Substitutions in a nanobody modelled against a DUF3006 protein

The starting design was a nanobody whose three CDR loops lay mainly across the strands of its target, a DUF3006 domain-containing protein from Bacillota. The structures and binding effects described here were computed, and experiments would be needed to confirm them.

Target sequence: MRYIVDRQENGQFLLLGENGDRLLLSPDQINGRAHEGAVVDRSEDGVFTVNLEAEHTLRQEAKDTLQRLFQRSKDS

Starting design: QVQLVESGGGLVRTGGSLRLSCAASGSSVSDEPRKWYRQAPGLQREWIATISRRGIVFYASSVEGRFTGSRENEETVYLYLNNLEPEDTAVYYCEVFSMSEEVSYWGQGTQVTVSS

Predicted structure:
């Protein structure tokens, strides 16, 4: 199960799940260092782990989309 | 005081489209994530979409590909309903979660009716 970290406030993270779940977790409930915009995967055993590769992939996809838009504008 | 107002519902024929809106007013939670639910008569409320603070949208499989969520600004999100079917007939609700209070606020809902 995949979540995104929407925000951090008052020592808690708000996680939004791809299944519509919403969770409030403290930093000690997440393996790895979470931050706003991070991807967090929940295992079948209920362990939450930061997935830096998934976050990087999402950021790269957003960057590539912007580059395509800029390139199309220049070519027109 | 948090208030949510849904609007944009109505009567539409099969295959039609509607745009629902959810506006938060008088609220420190205006830029919080929004969730859309719907409830048909005699059925349980069904989650259909989540729109994150940053504009990322998750969809329930029942509406993916037909519905599109977007965040227009801090106060307002939209849900575009396309290719509507009679089975989409329901009251559509918007929900916001206050992180500081750990409670949800709900709008009163907007009726969507899809005729054959």
């Amino acid at each position: 199960m995949r979540y995104i970290v929407d925000r951090q406030e008052n020592g808690q993270f708000l996680l939004l799940g791809e299944n519509g779940d919403r969770l409030l977790l403290s930093p000690d409930q997440i393996n790895g260092r979470a931050h706003e915009g991070a991807v967090v995967d929940r295992s079948e055993d209920g362990v939450f782990t930061v997935n830096l590769e998934a976050e990087h992939t999402l950021r790269q996809e957003a960057k590539d989309t912007l580059q395509r838009l800029f390139q199309r504008s220049k070519d027109s | 005081q948090v208030q949510l107002v849904e609007s944009g519902g109505g009567l539409v024929r099969t295959g039609g489209s509607l745009r629902l809106s959810c506006a938060a007013s008088g609220s420190s939670v205006s830029d919080e994530p929004r969730k859309w639910y719907r409830q048909a008569p005699g059925l349980q409320r069904e989650w259909i979409a989540t729109i994150s603070r940053r504009g990322i949208v998750f969809y329930a499989s029942s509406v993916e590909g037909r519905f599109t969520g977007s965040r227009e600004n801090e106060e307002t999100v939209y849900l575009y309903l396309n290719n509507l079917e009679p089975e989409d007939t329901a009251v559509y609700y918007c929900e916001v979660f206050s992180m500081s209070e750990e409670v949800s606020y709900w709008g009163q809902g907007t009726q969507v009716t899809v005729s054959s």

Residues are numbered sequentially along each chain, not by an antibody scheme. Binder P33, T50, I56, F58, F97 and M99 covered a hydrophobic patch formed by target I4, L14, L16 and L24. Around it, salt bridges joined binder E32 to target R7, binder E95 to target R22, and binder R53 and R54 to target E36. Each step placed substitutions in the best binder so far, called the template, and was compared with it.

In step 1, the interaction made by the S52Y/E95D variant was predicted to lose much of the template's strength. No reliable pose emerged. Tyrosine may have crowded the CDR2 site beside target I4, D6 and L16, while the shorter aspartate in CDR3 may have fallen short of target R22.

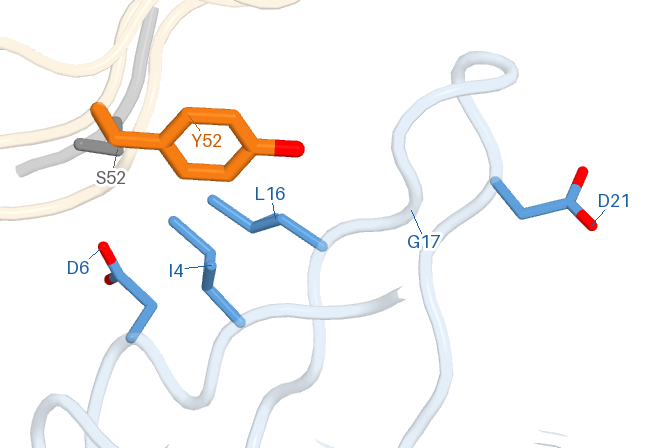
S52Y on the earlier pose near target I4, D6 and L16, with the old side chain gray, the new one orange and target residues blue. Throughout, dashed lines are the polar contacts of just the one model drawn; the description keeps to bonds found in a majority of the models.

For predicted binding, R54Q/F97W in step 2 was harmful. Neutral glutamine in CDR2 traded the salt bridge with target E36 for contact with G37. In CDR3, tryptophan still met target R22 but left L14 and L24, so both charge pairing and hydrophobic cover were reduced.

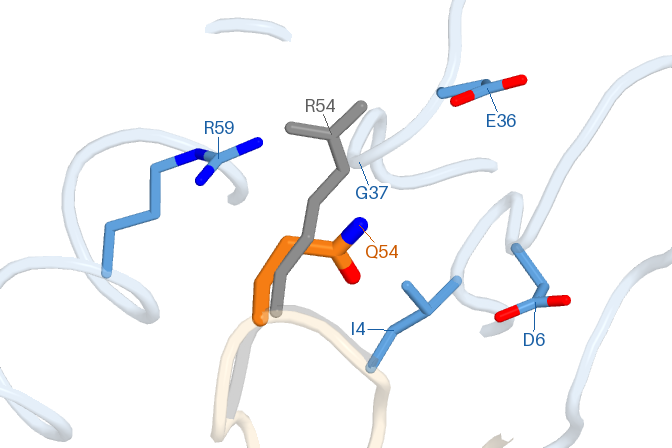
R54Q on the new pose, near target E36, G37 and R59.

F58D/F97Y, in step 3, likely made a looser binder, and the pose shifted. Aspartate in CDR2 paired with target R2, but lost the phenyl ring's contact with L16 and G17 and brought negative charge near E18. Binder Y97 retained only target R22.

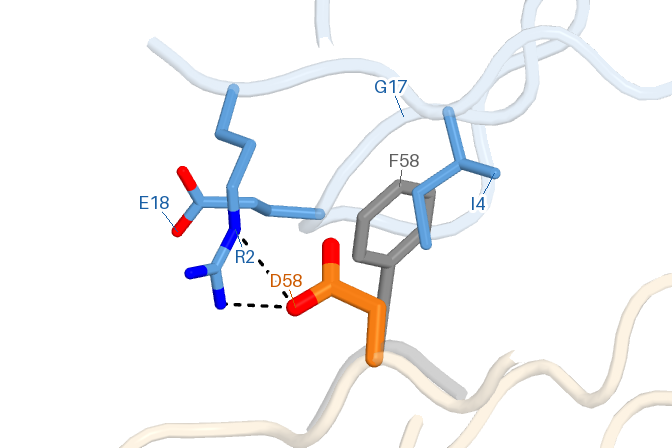
F58D on the new pose, near target R2, I4, G17 and E18.

In step 4, S52G/R54S was expected to weaken the complex. Glycine, like the serine before it, only grazed the target, whereas S54 gave up the bridge to target E36 with nothing in its place. Binder R53 also lost a hydrogen bond to the backbone of target D6.

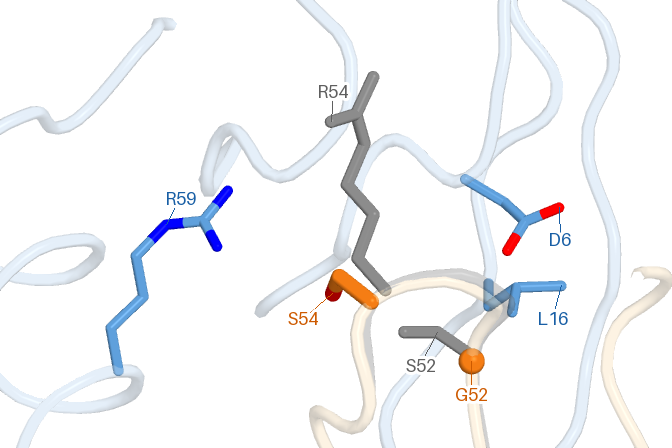
S52G/R54S on the new pose, near target D6, L16 and R59.

Step 5 introduced E95L/S104R, and the modelled hold became far looser. Both CDR3 positions had engaged target R22, by a salt bridge and a hydrogen bond respectively. Removing the acid and adding a positive charge plausibly repelled that arginine, though no dependable pose was available to show it.

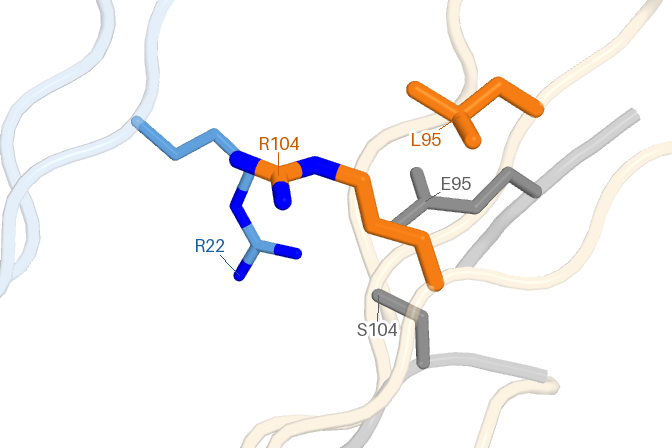
E95L/S104R beside target R22.

The E32I/K35D/Y59R/M99K variant of step 6 lost a great deal of computed strength and had no credible placement. It removed the acid paired with target R7 and the lysine bonded to the backbone of target G20. It also put a charge where methionine had lain against target L14 and L24. Any of these could have contributed.

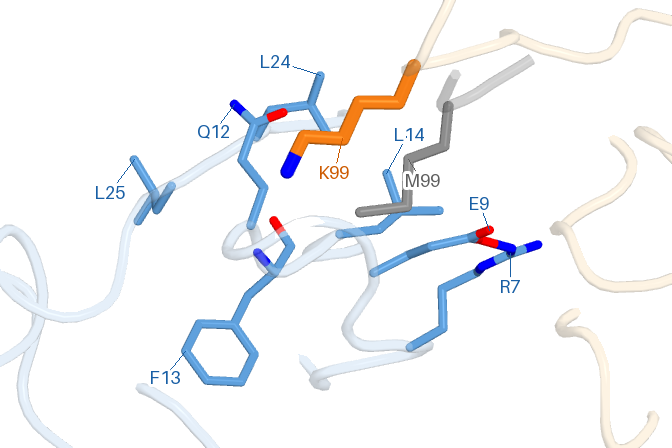
M99K on the earlier pose, near target R7, E9, L14 and L24.

In step 7, D31E/F97M was very harmful to predicted binding, leaving the pose unresolved. Binder D31 had only brushed target R7. Flexible methionine may have been a poor replacement for the flat ring against target L14, R22 and L24, but its effect was not isolated.

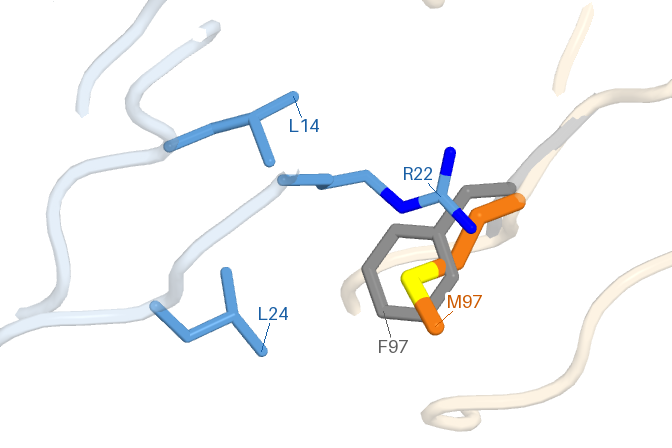
F97M on the earlier pose, near target L14, R22 and L24.

Y59D/S104G, in step 8, likely loosened binding. Glycine had no hydroxyl to bond with target R22, and aspartate lost the tyrosine's faint contact with target E18, whose charge it shared.

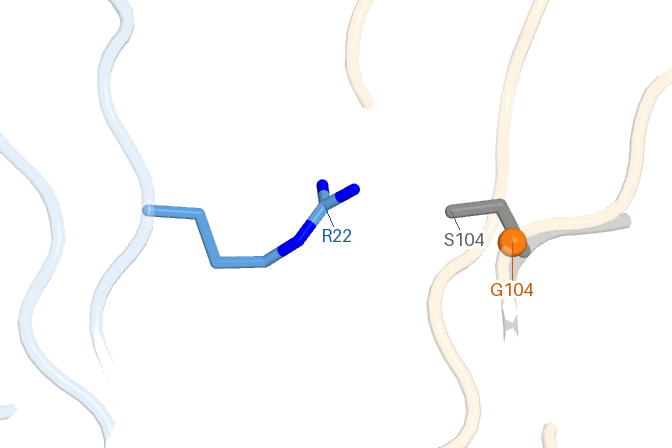
S104G beside target R22.

In step 9, P33V/S104G was expected to weaken the complex greatly, and no trustworthy pose was found. The bond to target R22 was again forfeited, and branched valine may have fitted poorly where the CDR1 proline had rested on target D6, L14 and L16.

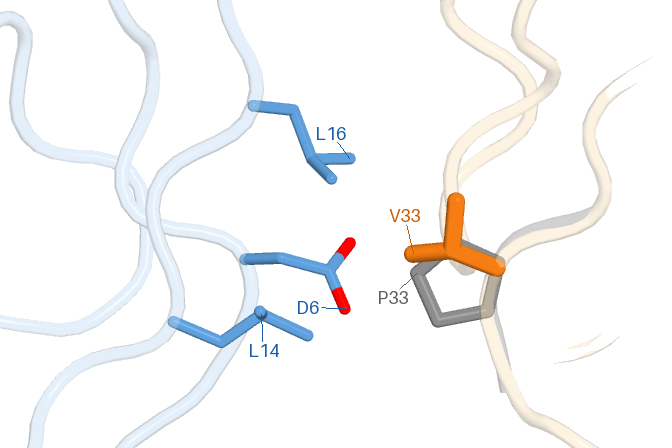
P33V on the earlier pose, near target D6, L14 and L16.

Step 10 brought T50D/S52Y/F58L/F97Y and a far looser predicted hold, with no settled pose. An acid replaced the threonine against target L16, bulk returned to binder position 52, and the ring over target I4 was removed. The hydrophobic patch was thus probably disturbed from several sides.

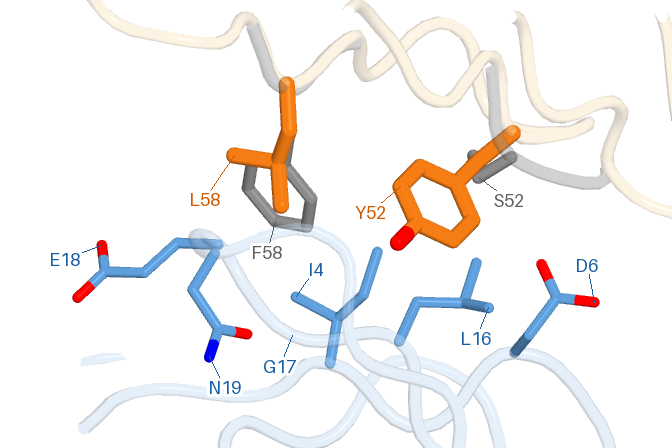
F58L/S52Y on the earlier pose, near target I4, D6, L16 and E18.

The R54F/I56V variant of step 11 gained predicted strength and became the template. Phenylalanine exchanged the salt bridge with target E36 for broad contact with I4, D6, E36, G37 and the helix residue R59. Valine kept target I4 and added L58, while binder framework T68 reached target L69. Extending onto the helix apparently outweighed the lost bridges, including that from binder E32 to target R7. Glutamine and serine at position 54 had offered much less surface.

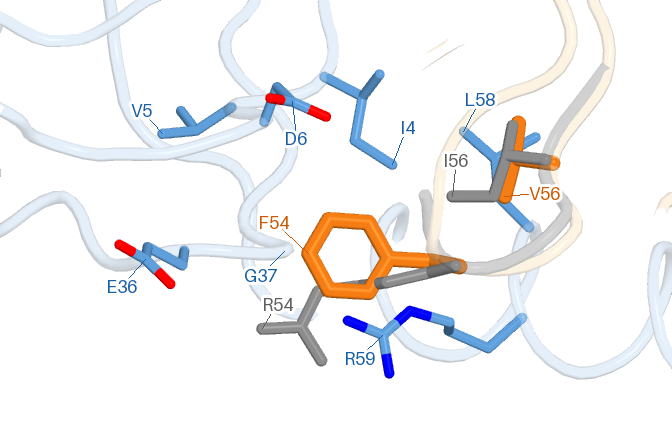
R54F/I56V on the new pose, near target I4, E36, G37, L58 and R59.

In step 12, E32D/R53F/F58Y/Y59N was severely harmful to modelled binding. Binder D32 paired with target R7, but binder D31 lost its own bridge there. Phenylalanine at 53 could not maintain the arginine's salt bridge with target E36, and Y58 no longer covered target I4 and L16.

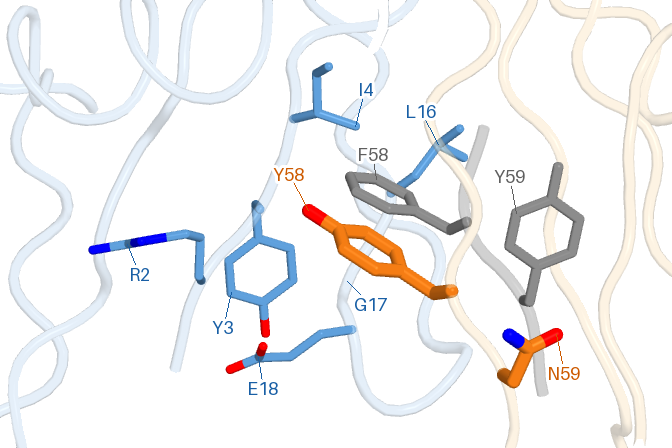
F58Y/Y59N near target I4, L16, G17 and E18.

D31I/R53N/F58I/S100T, in step 13, likely made a much looser binder. Asparagine hydrogen-bonded to target D6 but lost the bridge to E36, and I31 touched target R7 without pairing with its charge. Binder I58 no longer reached target G17, and F54 lost target R59. The new hydrogen bonding apparently did not compensate.

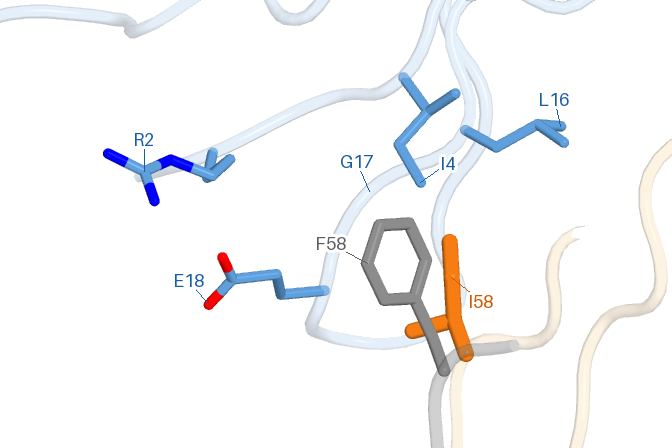
F58I near target I4, L16, G17 and E18.

In step 14, P33S/S104D was expected to strengthen the complex, and it was carried forward. Serine replaced proline's packing with a hydrogen bond to target D6, which a valine side chain could not have offered. Aspartate turned a marginal contact with target R22 into a salt bridge. Both suited their charged neighbours, so the credit could not be divided.

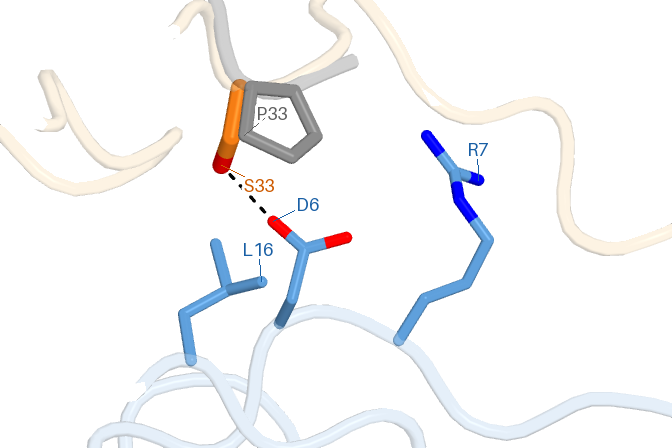
P33S near target D6, R7 and L16.

Step 15 made T50E/F58Y/F97W/S100A, and the computed hold was far looser. Binder Y58 kept the earlier contacts and W97 added target L24, so those contacts did not explain the decline. Placing charged glutamate against target L16 may have been costly, and binder contacts with the helix at target R59 and L69 were lost.

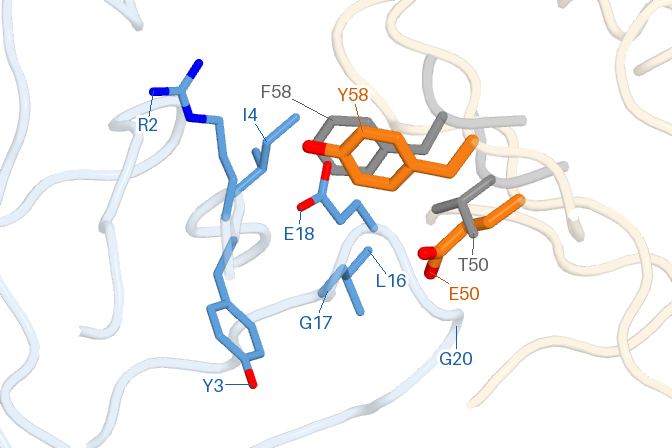
F58Y/T50E near target I4, L16, G17 and E18.

The F58W/F97N variant of step 16 lost predicted strength. Tryptophan spread onto target R2 and Y3, but small, polar N97 left target L14, although it made a backbone hydrogen bond to R7. The bridge from binder E95 to target R22 also disappeared, suggesting that losses around CDR3 outweighed the wider CDR2 contact.

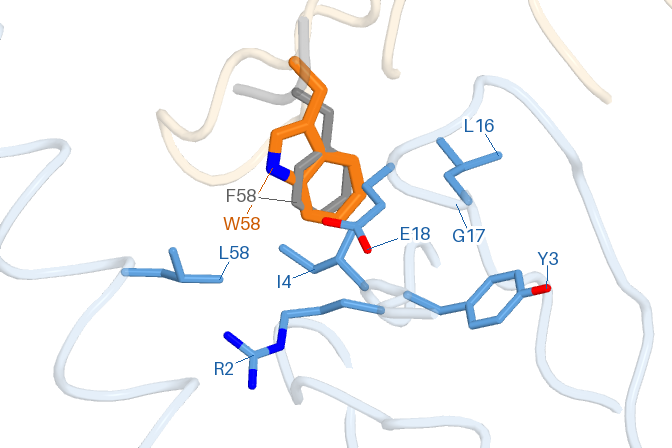
F58W near target R2, Y3, I4 and E18.

In step 17, E32G/S52G/F97Y/S98D was beneficial to predicted binding and became the template. Glycine at 32 gave up a bridge to target R7 but removed an acid near target D6. Binder Y97 preserved contact with target L14 and R22, and new backbone hydrogen bonds joined binder S33 to target D6 and binder F54 to target R59. The glycines may have let the loops settle, despite D98 lying near the like-charged target E9. S52G and F97Y had both appeared in poorer variants, so neither was shown to help alone.

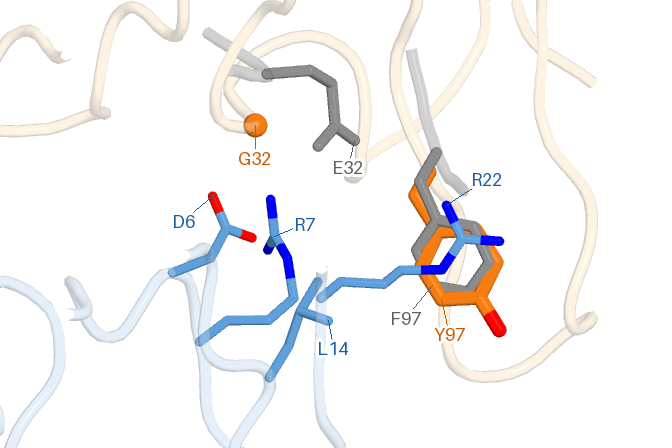
F97Y/E32G near target D6, R7, L14 and R22.

T50V/G52Y/F54Y/Y97F, in step 18, likely made a much looser binder. Y52 contacted target I4 and L16 and bonded to the L16 backbone, but V50 drew away from that leucine. Binder Y54 lost target E36 and the backbone bond to R59, while F97 kept the same partners. Bulk at 52 may have displaced its neighbours.

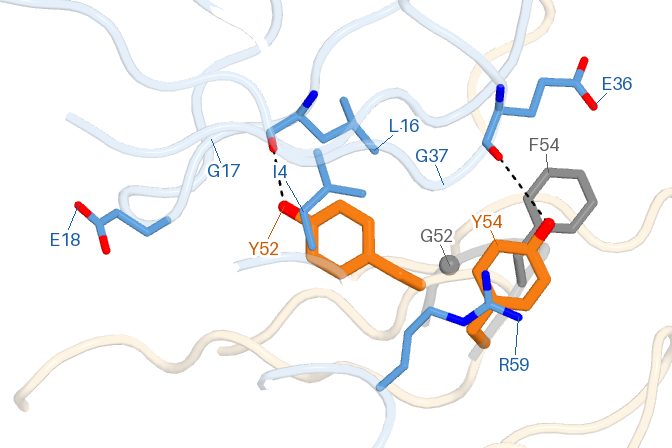
F54Y/G52Y near target I4, L16, E36 and R59.

The best design overall came from step 17 and carried E32G/P33S/S52G/R54F/I56V/F97Y/S98D/S104D. It had a confidently modelled interface and was predicted to bind far better than the starting design.

Final design: QVQLVESGGGLVRTGGSLRLSCAASGSSVSDGSRKWYRQAPGLQREWIATIGRFGVVFYASSVEGRFTGSRENEETVYLYLNNLEPEDTAVYYCEVYDMSEEVDYWGQGTQVTVSS

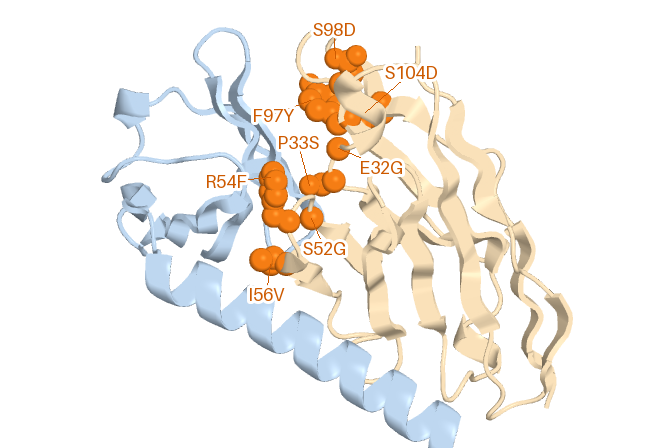
The final complex, with the target pale blue, the binder pale orange and side chains differing from the start as orange spheres.

The predictions favored a binder that covered the target's hydrophobic strands and matched the charges around them. Binder F58 lay over target I4, T50 over L16, and M99 with phenylalanine or tyrosine at 97 over L14. Binder F54 and a compact V56 extended the interface to the target helix at L58 and R59. At the rim, the models favored acids at binder 95 and 104 for target R22, D31 for target R7, a small hydrogen-bonding side chain at 33 for target D6, and arginine at 53 for target E36. They disfavored variants with tyrosine at binder 52, an acid at 50, arginine at 104, or any tested replacement of R53, F58 or E95. Because substitutions always came in groups, these preferences remained inferences about individual positions.